# Designing a minibinder for ribosome-binding factor A

Target, ribosome-binding factor A from Bdellovibrionales: MKNMGDGRRIARVEREIQATIAQFLIRGFKTPLPGLVTVASVKMPADLRAAKVYVSILGDEKQQDEALDLLQERAFEIQNYIGKELKMRYCPKLTFYLDHATEQVLKVEKILHELELERKANNPGEGSDESDDE

Starting binder: NEAIYRELQRAAEQNPPEEWGDAGHGILEKYRSQLSSADYKELGERAMDLFLEMQERDEALEALHQ

Predicted starting complex, target first:
């Protein structure tokens, strides 16, 4: 099938880049990264000239900041590696971001929980079980 | 940092994109101990842009032969 949409091609390239960066982190990164770094996803525009690389870093905030800084410091080196491994016409420019999807979900859930507690405090007896007396 | 960037540009004029990636990285490594992390990252960002510019020229030439 030769008439696949560009979206399917982009998604395939995104997955290939994700895997290739993961390999670089294992084999090509000379300085140990603080924390445990995982490539969570890659997002690319249709022209394939840029790649937003979302990484998950298991560690404290300082380790996360240091790991992200080191990845961005070596972004050119990683760009070159990707171009060689995948024989891409364009070696995409890399920008590294922390994967905040899980954090954003938990943050929203916390806010909703806090609003629910505030609502109960203002309207005792509504929407709560009967054992929760002030 | 402009002097180092001009060295990258001169290498780009002398090498095809597939060879320049290694040459450019070698240039950055040569100066790494003399650069702050911020300056090294800035030069890396500019190198990535130059890489794409070289590849864009090659695509334009390739399109003329389509």
């Amino acid at each position: 099938m030769k008439n696949m949409g560009d979206g399917r091609r982009i998604a395939r390239v995104e997955r290939e880049i994700q895997a290739t960066i993961a390999q670089f982190l294992i084999r090509g990164f000379k300085t140990p990264l603080p924390g445990l770094v995982t490539v969570a996803s890659v997002k690319m525009p249709a022209d394939l000239r840029a790649a937003k690389v979302y990484v998950s870093i298991l560690g404290d905030e300082k380790q996360q900041d240091e790991a992200l800084d080191l990845l961005q410091e070596r972004a050119f080196e990683i760009q070159n590696y990707i171009g060689k491994e995948l024989k891409m016409r364009y070696c995409p420019k890399l920008t590294f971001y922390l994967d905040h999807a899980t954090e954003q979900v938990l943050k929203v859930e916390k806010i909703l929980h806090e609003l629910e507690l505030e609502r109960k405090a203002n309207n005792p007896g509504e929407g709560s079980d009967e054992s929760d007396d002030e | 940092n402009e002097a180092i960037y001009r060295e990258l540009q001169r290498a780009a004029e002398q090498n095809p994109p597939e060879e320049w990636g290694d040459a450019g990285h070698g240039i950055l490594e040569k100066y790494r101990s003399q650069l702050s992390s911020a300056d090294y990252k800035e030069l890396g960002e500019r190198a990535m842009d130059l890489f794409l510019e070289m590849q864009e020229r090659d695509e334009a030439l390739e399109a003329l032969h389509q």

Every structure and every change in binding described here is a computed prediction, and none has been measured.

## Mutant 1

Q: What happens on changing leucine 8 to isoleucine in the binder's first helix?

A: The mutant ranks far worse than the start, which remains the working design. Leu8 has no lasting contact with the target, yet with Ile8 the binder cannot be placed reliably. The contacts do not explain why.

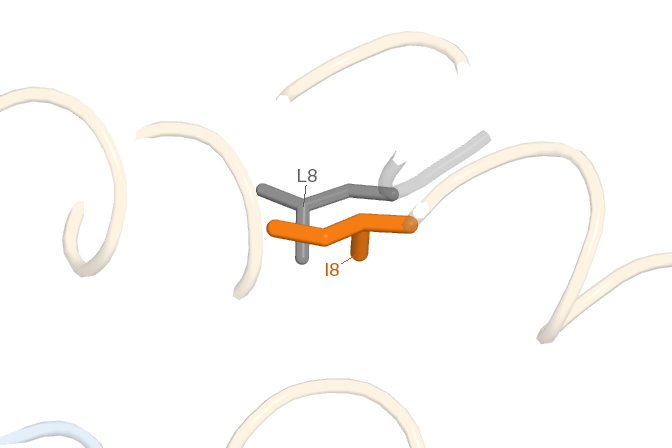
Leucine 8 to isoleucine, with the old side chain gray and the new one orange; target residues, blue in close-ups, are too distant to appear here. Only one of the repeated predictions is pictured each time, with dashes for its possible hydrogen bonds; the text goes by what most predictions agree on, which may be fewer bonds.

## Mutant 2

Q: How does the binder fare with arginine 32 to tryptophan in helix 2 and methionine 48 to aspartate in helix 3?

A: The pair is expected to reduce affinity sharply and is dropped. Arg32 forms a salt bridge with the target's Glu73, while Met48 rests against its Ala75, Phe76, Gln79 and Lys93. The mutant has no dependable bound structure. Burying a charge in place of methionine is probably costly, though either change could be responsible.

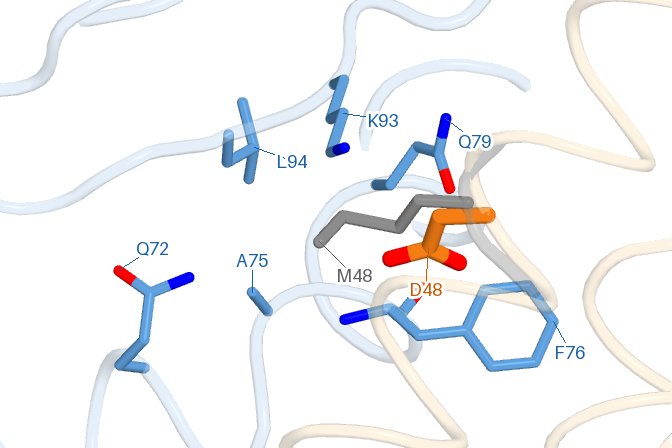
Methionine 48 to aspartate, overlaid on the earlier pose near target Ala75, Phe76, Gln79 and Lys93.

## Mutant 3

Q: What does histidine 25 to tyrosine do in the binder's second helix?

A: It is computed to be highly unfavorable, so the working design stands. His25 lies against target Glu77, and with tyrosine the binder's position becomes uncertain. The larger ring may fit poorly in this particular sequence, but no contact establishes that.

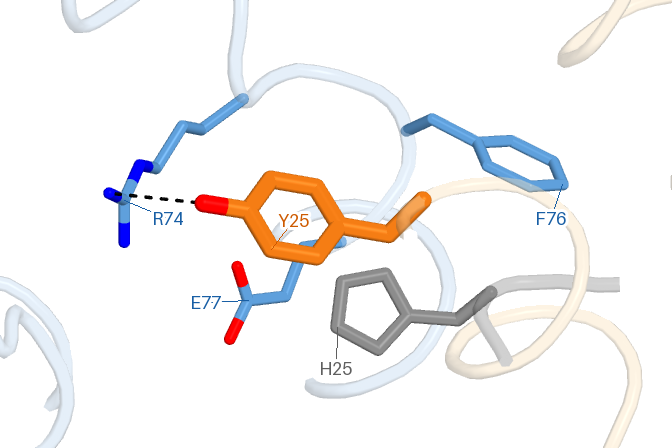
Histidine 25 to tyrosine beside target Arg74, Phe76 and Glu77.

## Mutant 4

Q: What follows from aspartate 22 to lysine and glycine 24 to asparagine, both in binder helix 2?

A: This mutant ranks far worse and is set aside. Asp22 makes a hydrogen bond to target Asn80 and a salt bridge with target Lys84, while Gly24 grazes target Phe76. No convincing complex emerges after the changes. The new lysine might repel Lys84, or the asparagine might need more room than glycine leaves.

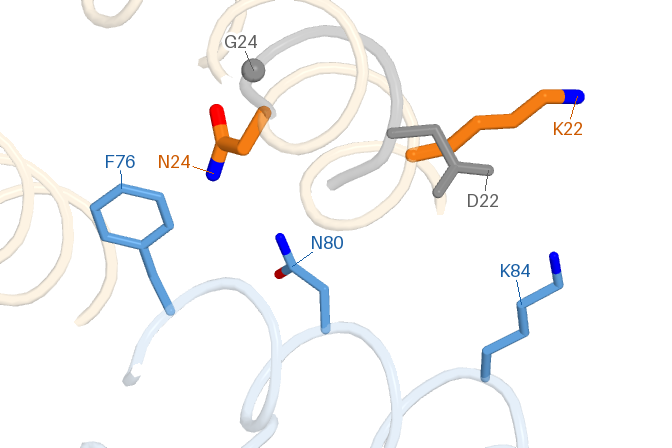
Aspartate 22 to lysine and glycine 24 to asparagine, with target Phe76, Asn80 and Lys84.

## Mutant 5

Q: What about aspartate 22 to asparagine in binder helix 2, with leucine 52 to glutamine in helix 3?

A: Together they are expected to enhance affinity, and both enter the working design. Asn22 gives up the salt bridge to target Lys84 and holds target Asn80 through a backbone hydrogen bond. Leu52 leans on target Arg49 and Tyr90, whereas Gln52 stays against Arg49 and hydrogen-bonds to its backbone, which a leucine side chain cannot do.

Elsewhere, binder Pro17 meets target Arg89 and Tyr90, binder Trp20 moves from target Phe76 to Tyr90, and binder Arg32 and Tyr40 let go of target Glu73. Neither change can be credited alone.

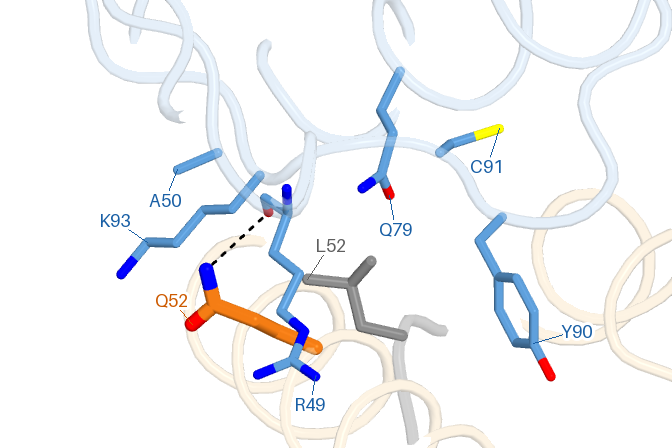
Leucine 52 to glutamine among target Arg49, Ala50, Tyr90 and Lys93.

## Mutant 6

Q: How does lysine 41 to histidine play out in binder helix 3?

A: It is expected to reduce affinity greatly, so lysine stays. Lys41 runs alongside target Gln72 and Glu73, while the histidine mutant finds no clear placement. A long, positive side chain plausibly suits this acidic edge better than a short, mostly neutral ring.

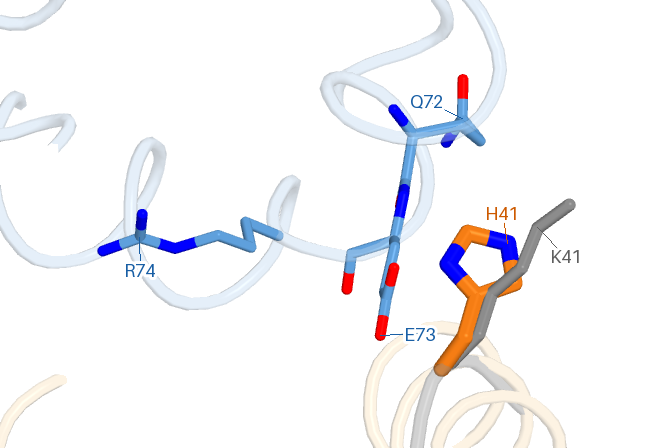
Lysine 41 to histidine, overlaid on the earlier pose by target Gln72, Glu73 and Arg74.

## Mutant 7

Q: What does histidine 25 to tyrosine do in helix 2 of the current working design?

A: This time it ranks better and is carried forward. Where His25 touches only target Glu77, Tyr25 spreads across target Phe76, Glu77 and Asn80 and hydrogen-bonds to Glu77. A close approach between the negative charges of binder Glu29 and target Glu77 also disappears. The broader ring and its hydroxyl probably supply the gain. Since the same change fares badly in mutant 3, its value appears to depend on binder positions 22, 52 or both.

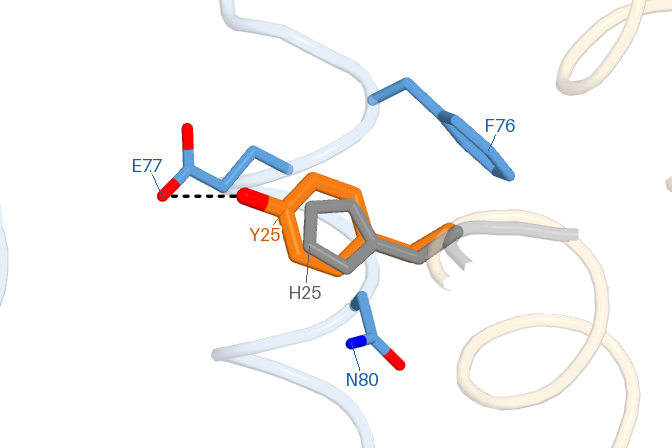
Histidine 25 to tyrosine with target Phe76, Glu77 and Asn80.

## Mutant 8

Q: What comes of proline 17 to tryptophan in binder helix 2 and glycine 44 to leucine in helix 3?

A: The combination is computed to be very unfavorable and is not kept. Pro17 sits against target Arg89 and Tyr90, and Gly44 just brushes target Phe76. With both enlarged, the complex cannot be modelled with confidence, possibly because of crowding at either site.

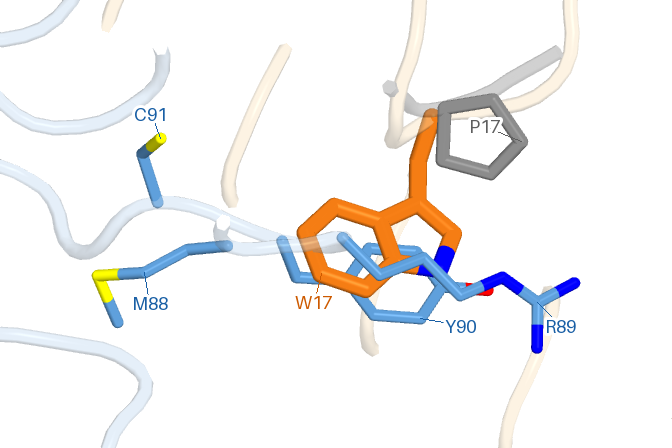
Proline 17 to tryptophan, overlaid on the earlier pose near target Met88, Arg89, Tyr90 and Cys91.

## Mutant 9

Q: How does the binder respond to leucine 28 to tryptophan in helix 2 and glutamine 55 to tyrosine in helix 3?

A: It ranks far worse, and both changes are discarded. Leu28 contacts target Phe76 and Gln55 contacts target Arg49 and Tyr90, but the mutant's contacts are uncertain. Tryptophan may be too bulky beside Phe76, although it is not tested alone.

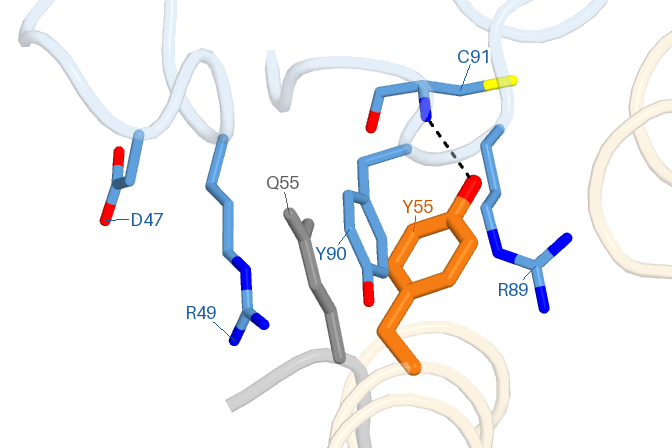
Glutamine 55 to tyrosine near target Arg49, Arg89, Tyr90 and Cys91.

## Mutant 10

Q: What is the effect of glycine 21 to tyrosine in binder helix 2?

A: The change is expected to reduce affinity substantially, so glycine remains. Gly21 only skims target Phe76 and Asn80. Tyr21 presses on both, reaches target Gln79 and Cys91, and hydrogen-bonds to Gln79. Meanwhile, binder Gln52 gains target Lys93 and binder Gln55 loses target Arg49. These richer contacts do not account for the result; fitting the ring in may strain the complex.

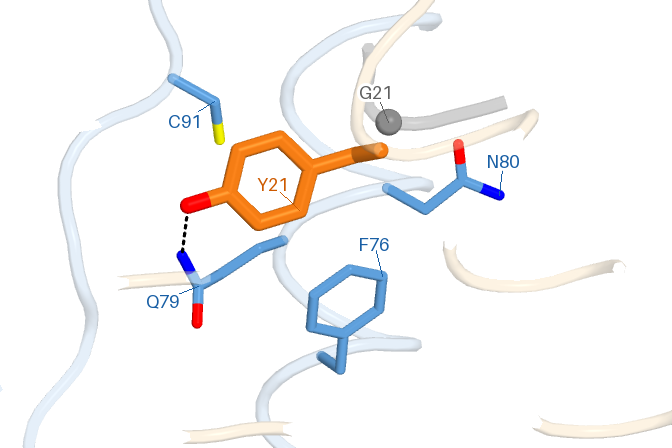
Glycine 21 to tyrosine among target Phe76, Gln79, Asn80 and Cys91.

## Mutant 11

Q: Where do lysine 41 to leucine and glutamate 45 to valine, both in helix 3, leave the binder?

A: It ranks far worse, and the working design is unchanged. Lys41 lies along target Gln72 and Glu73, while Glu45 hardly reaches Gln72. The mutant yields no trustworthy arrangement. As in mutant 6, losing the lysine may matter, though valine's poor fit to helices could also contribute.

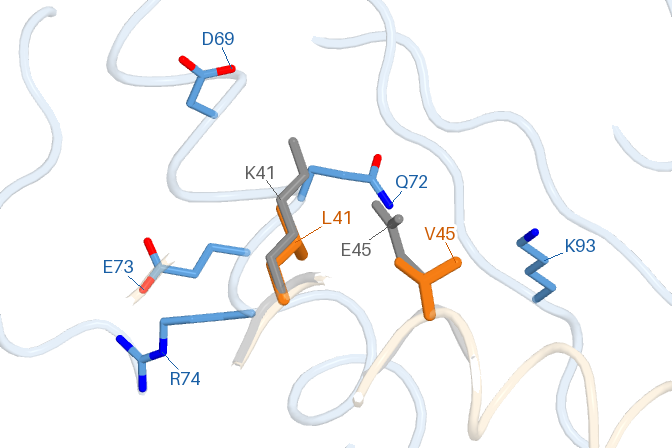
Lysine 41 to leucine and glutamate 45 to valine, overlaid on the earlier pose by target Asp69, Gln72, Glu73 and Lys93.

## Mutant 12

Q: What happens with alanine 47 to glutamine and aspartate 49 to glutamine in binder helix 3?

A: The pair is computed to be strongly unfavorable and is left behind. Ala47 nestles against target Phe76, whereas Gln47 hydrogen-bonds to target Asn80. Asp49 has a salt bridge with target Lys93, but Gln49 has no consistent partner.

The binder also shifts: its Tyr25 leaves target Glu77 for Tyr81 and Lys84, its Asn22 releases target Asn80, and its Glu19 pairs with target Lys87. The new contacts apparently cannot replace the old.

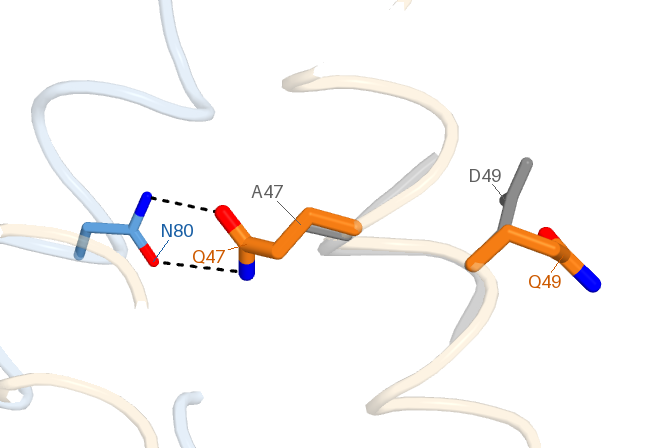
Alanine 47 to glutamine and aspartate 49 to glutamine, with target Asn80 and the old binder overlaid on the new pose.

## Mutant 13

Q: What about leucine 8 to isoleucine in binder helix 1, with phenylalanine 51 to leucine in helix 3?

A: The pair is expected to enhance affinity greatly, and this becomes the working design. Position 8 still makes no sustained target contact, and Leu51 touches target Phe76 just as Phe51 does. The gains lie elsewhere: binder Arg32 and Asp58 form salt bridges with target Glu77 and Arg89, respectively, and binder Tyr40 returns to target Glu73.

The smaller leucine may let the helices settle more comfortably. Ile8 alone fares badly in mutant 1, but the background differs, so the credit cannot be divided.

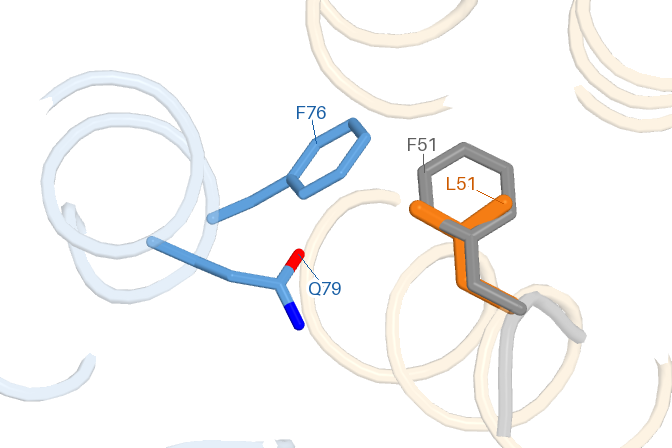
Phenylalanine 51 to leucine beside target Phe76 and Gln79.

## Mutant 14

Q: How do glycine 44 to isoleucine and glutamate 56 to tryptophan fare in binder helix 3?

A: They rank far worse and are not adopted. Gly44 lightly touches target Phe76, and Glu56 forms a salt bridge with target Arg49. How the mutant would sit is unclear. Crowding near Phe76 and loss of the charge pair are both plausible causes.

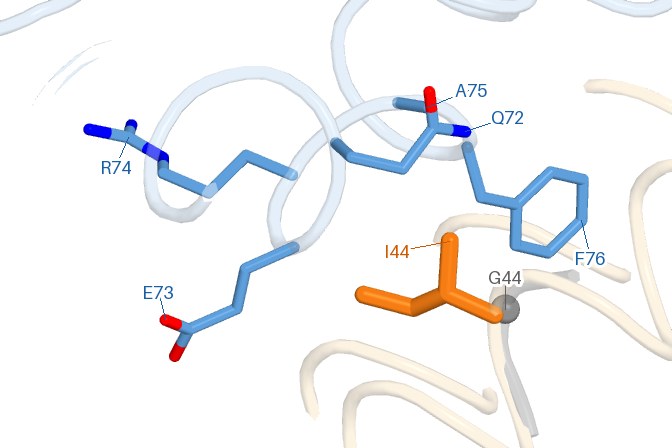
Glycine 44 to isoleucine, overlaid on the earlier pose near target Gln72, Glu73 and Phe76.

## Mutant 15

Q: What results from glutamine 55 to tyrosine and glutamate 62 to phenylalanine in binder helix 3?

A: This pair is computed to be unfavorable, so neither change stays. Gln55 touches target Arg49 and Tyr90; Tyr55 keeps Tyr90 and trades Arg49 for target Cys91, hydrogen-bonding to its backbone. Phe62 forfeits the salt bridge from Glu62 to target Arg89 and finds no replacement.

Some contacts appear elsewhere, including a hydrogen bond from binder Asn22 to target Asn80, but binder Pro17 and Trp20 both leave Tyr90. The losses seem to outweigh the gains.

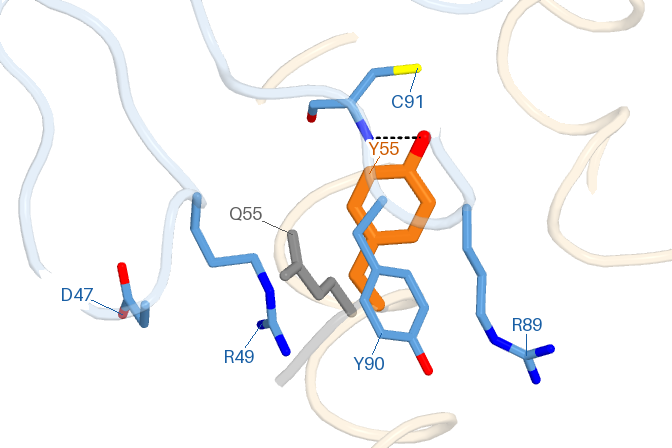
Glutamine 55 to tyrosine with target Arg49, Arg89, Tyr90 and Cys91.

## Mutant 16

Q: What does glutamine 52 to tyrosine do in binder helix 3?

A: It ranks about the same, and the working design keeps glutamine. The hydrogen bond to the backbone of target Arg49 gives way to ring packing against target Arg49 and Lys93. Binder Glu18 gains a backbone hydrogen bond with target Arg89, while binder Tyr40 and Leu51 lose target Glu73 and Phe76, respectively. These exchanges may roughly cancel.

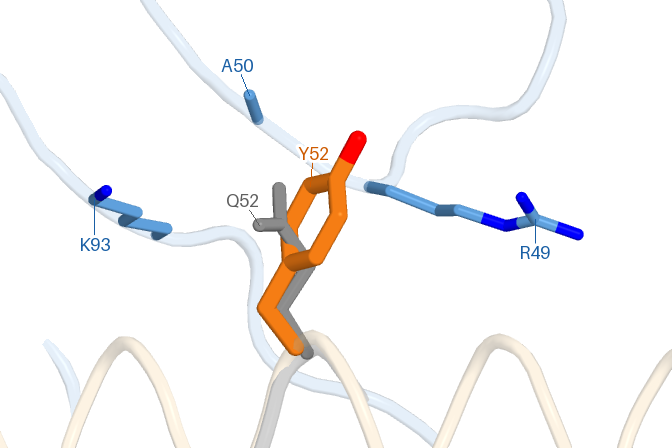
Glutamine 52 to tyrosine beside target Arg49, Ala50 and Lys93.

## Mutant 17

Q: What follows from tyrosine 25 to lysine in binder helix 2?

A: It is expected to reduce affinity steeply, so tyrosine is retained. Tyr25 covers target Phe76, Glu77 and Asn80, whereas the lysine mutant has no well-defined binding position. Lysine could in principle pair with Glu77, so the result suggests that the ring's broad surface matters more here than an opposite charge.

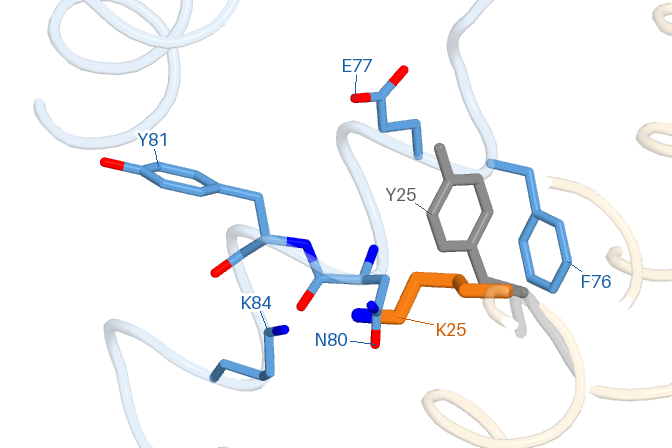
Tyrosine 25 to lysine, overlaid on the earlier pose by target Phe76, Glu77, Asn80 and Lys84.

## Mutant 18

Q: How does the binder take glutamate 45 to glutamine and glutamine 52 to valine in helix 3?

A: The pair is computed to be roughly neutral and is not carried forward. Glu45 only grazes target Gln72, and Gln45 adds just a faint touch on target Lys93. Val52 loses the hydrogen bond to target Arg49, merely brushing it and Lys93, and binder Leu51 slips off target Phe76. As in mutant 16, that hydrogen bond appears dispensable.

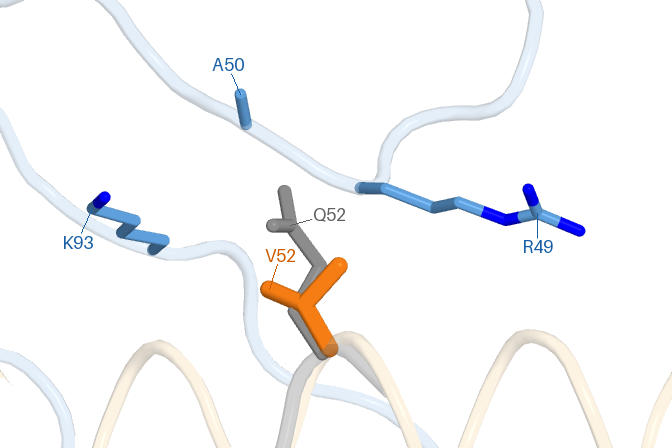
Glutamine 52 to valine beside target Arg49, Ala50 and Lys93.

## What the target wants from a binder

The best design overall comes from mutant 13: NEAIYREIQRAAEQNPPEEWGNAGYGILEKYRSQLSSADYKELGERAMDLLQEMQERDEALEALHQ

It ranks far better than the start and has a confidently predicted interface. It carries leucine 8 to isoleucine, aspartate 22 to asparagine, histidine 25 to tyrosine, phenylalanine 51 to leucine and leucine 52 to glutamine.

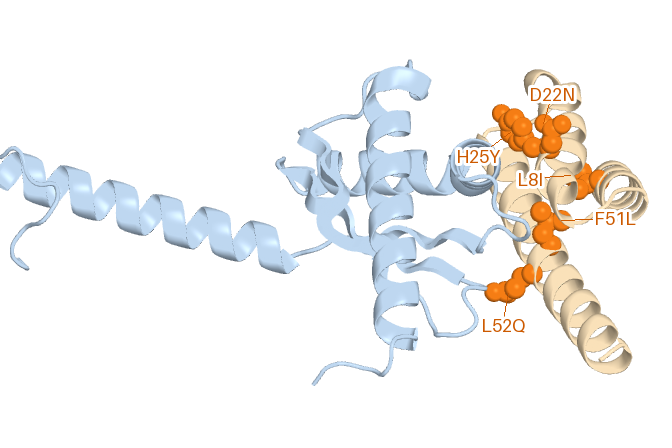
The whole final complex, with the target pale blue, the binder pale orange and side chains that differ from the start as orange spheres.

The predictions favor a snug, largely nonpolar cradle around target Phe76, built from binder Leu28, Ala47, Met48 and Leu51. Binder Tyr25 extends it across target Glu77 and Asn80, though tyrosine is favored only once binder Asn22 and Gln52 are in place. Leu51 is likewise supported only in combination, alongside binder Ile8.

Around this center, they favor complementary charges: binder Lys41 for target Asp69, binder Arg32 for target Glu77, and binder Asp49 for target Lys93. Farther along helix 3, the binder's acidic Glu56 and Glu59 meet target Arg49, and its Asp58 and Glu62 meet target Arg89. Binder Pro17, Trp20 and Gln55 add packing around target Tyr90, while binder positions 45 and 52 tolerate some variety.

The predictions disfavor mutants that enlarge the binder's glycines at 21, 24 or 44, put polar groups at 47 or 48, or remove the charges at 41, 49, 56 or 62, although much of this evidence comes from paired changes. They do not reward extra contacts as such, and favor side chains that fit the space around target Phe76 while preserving the surrounding charge pairs.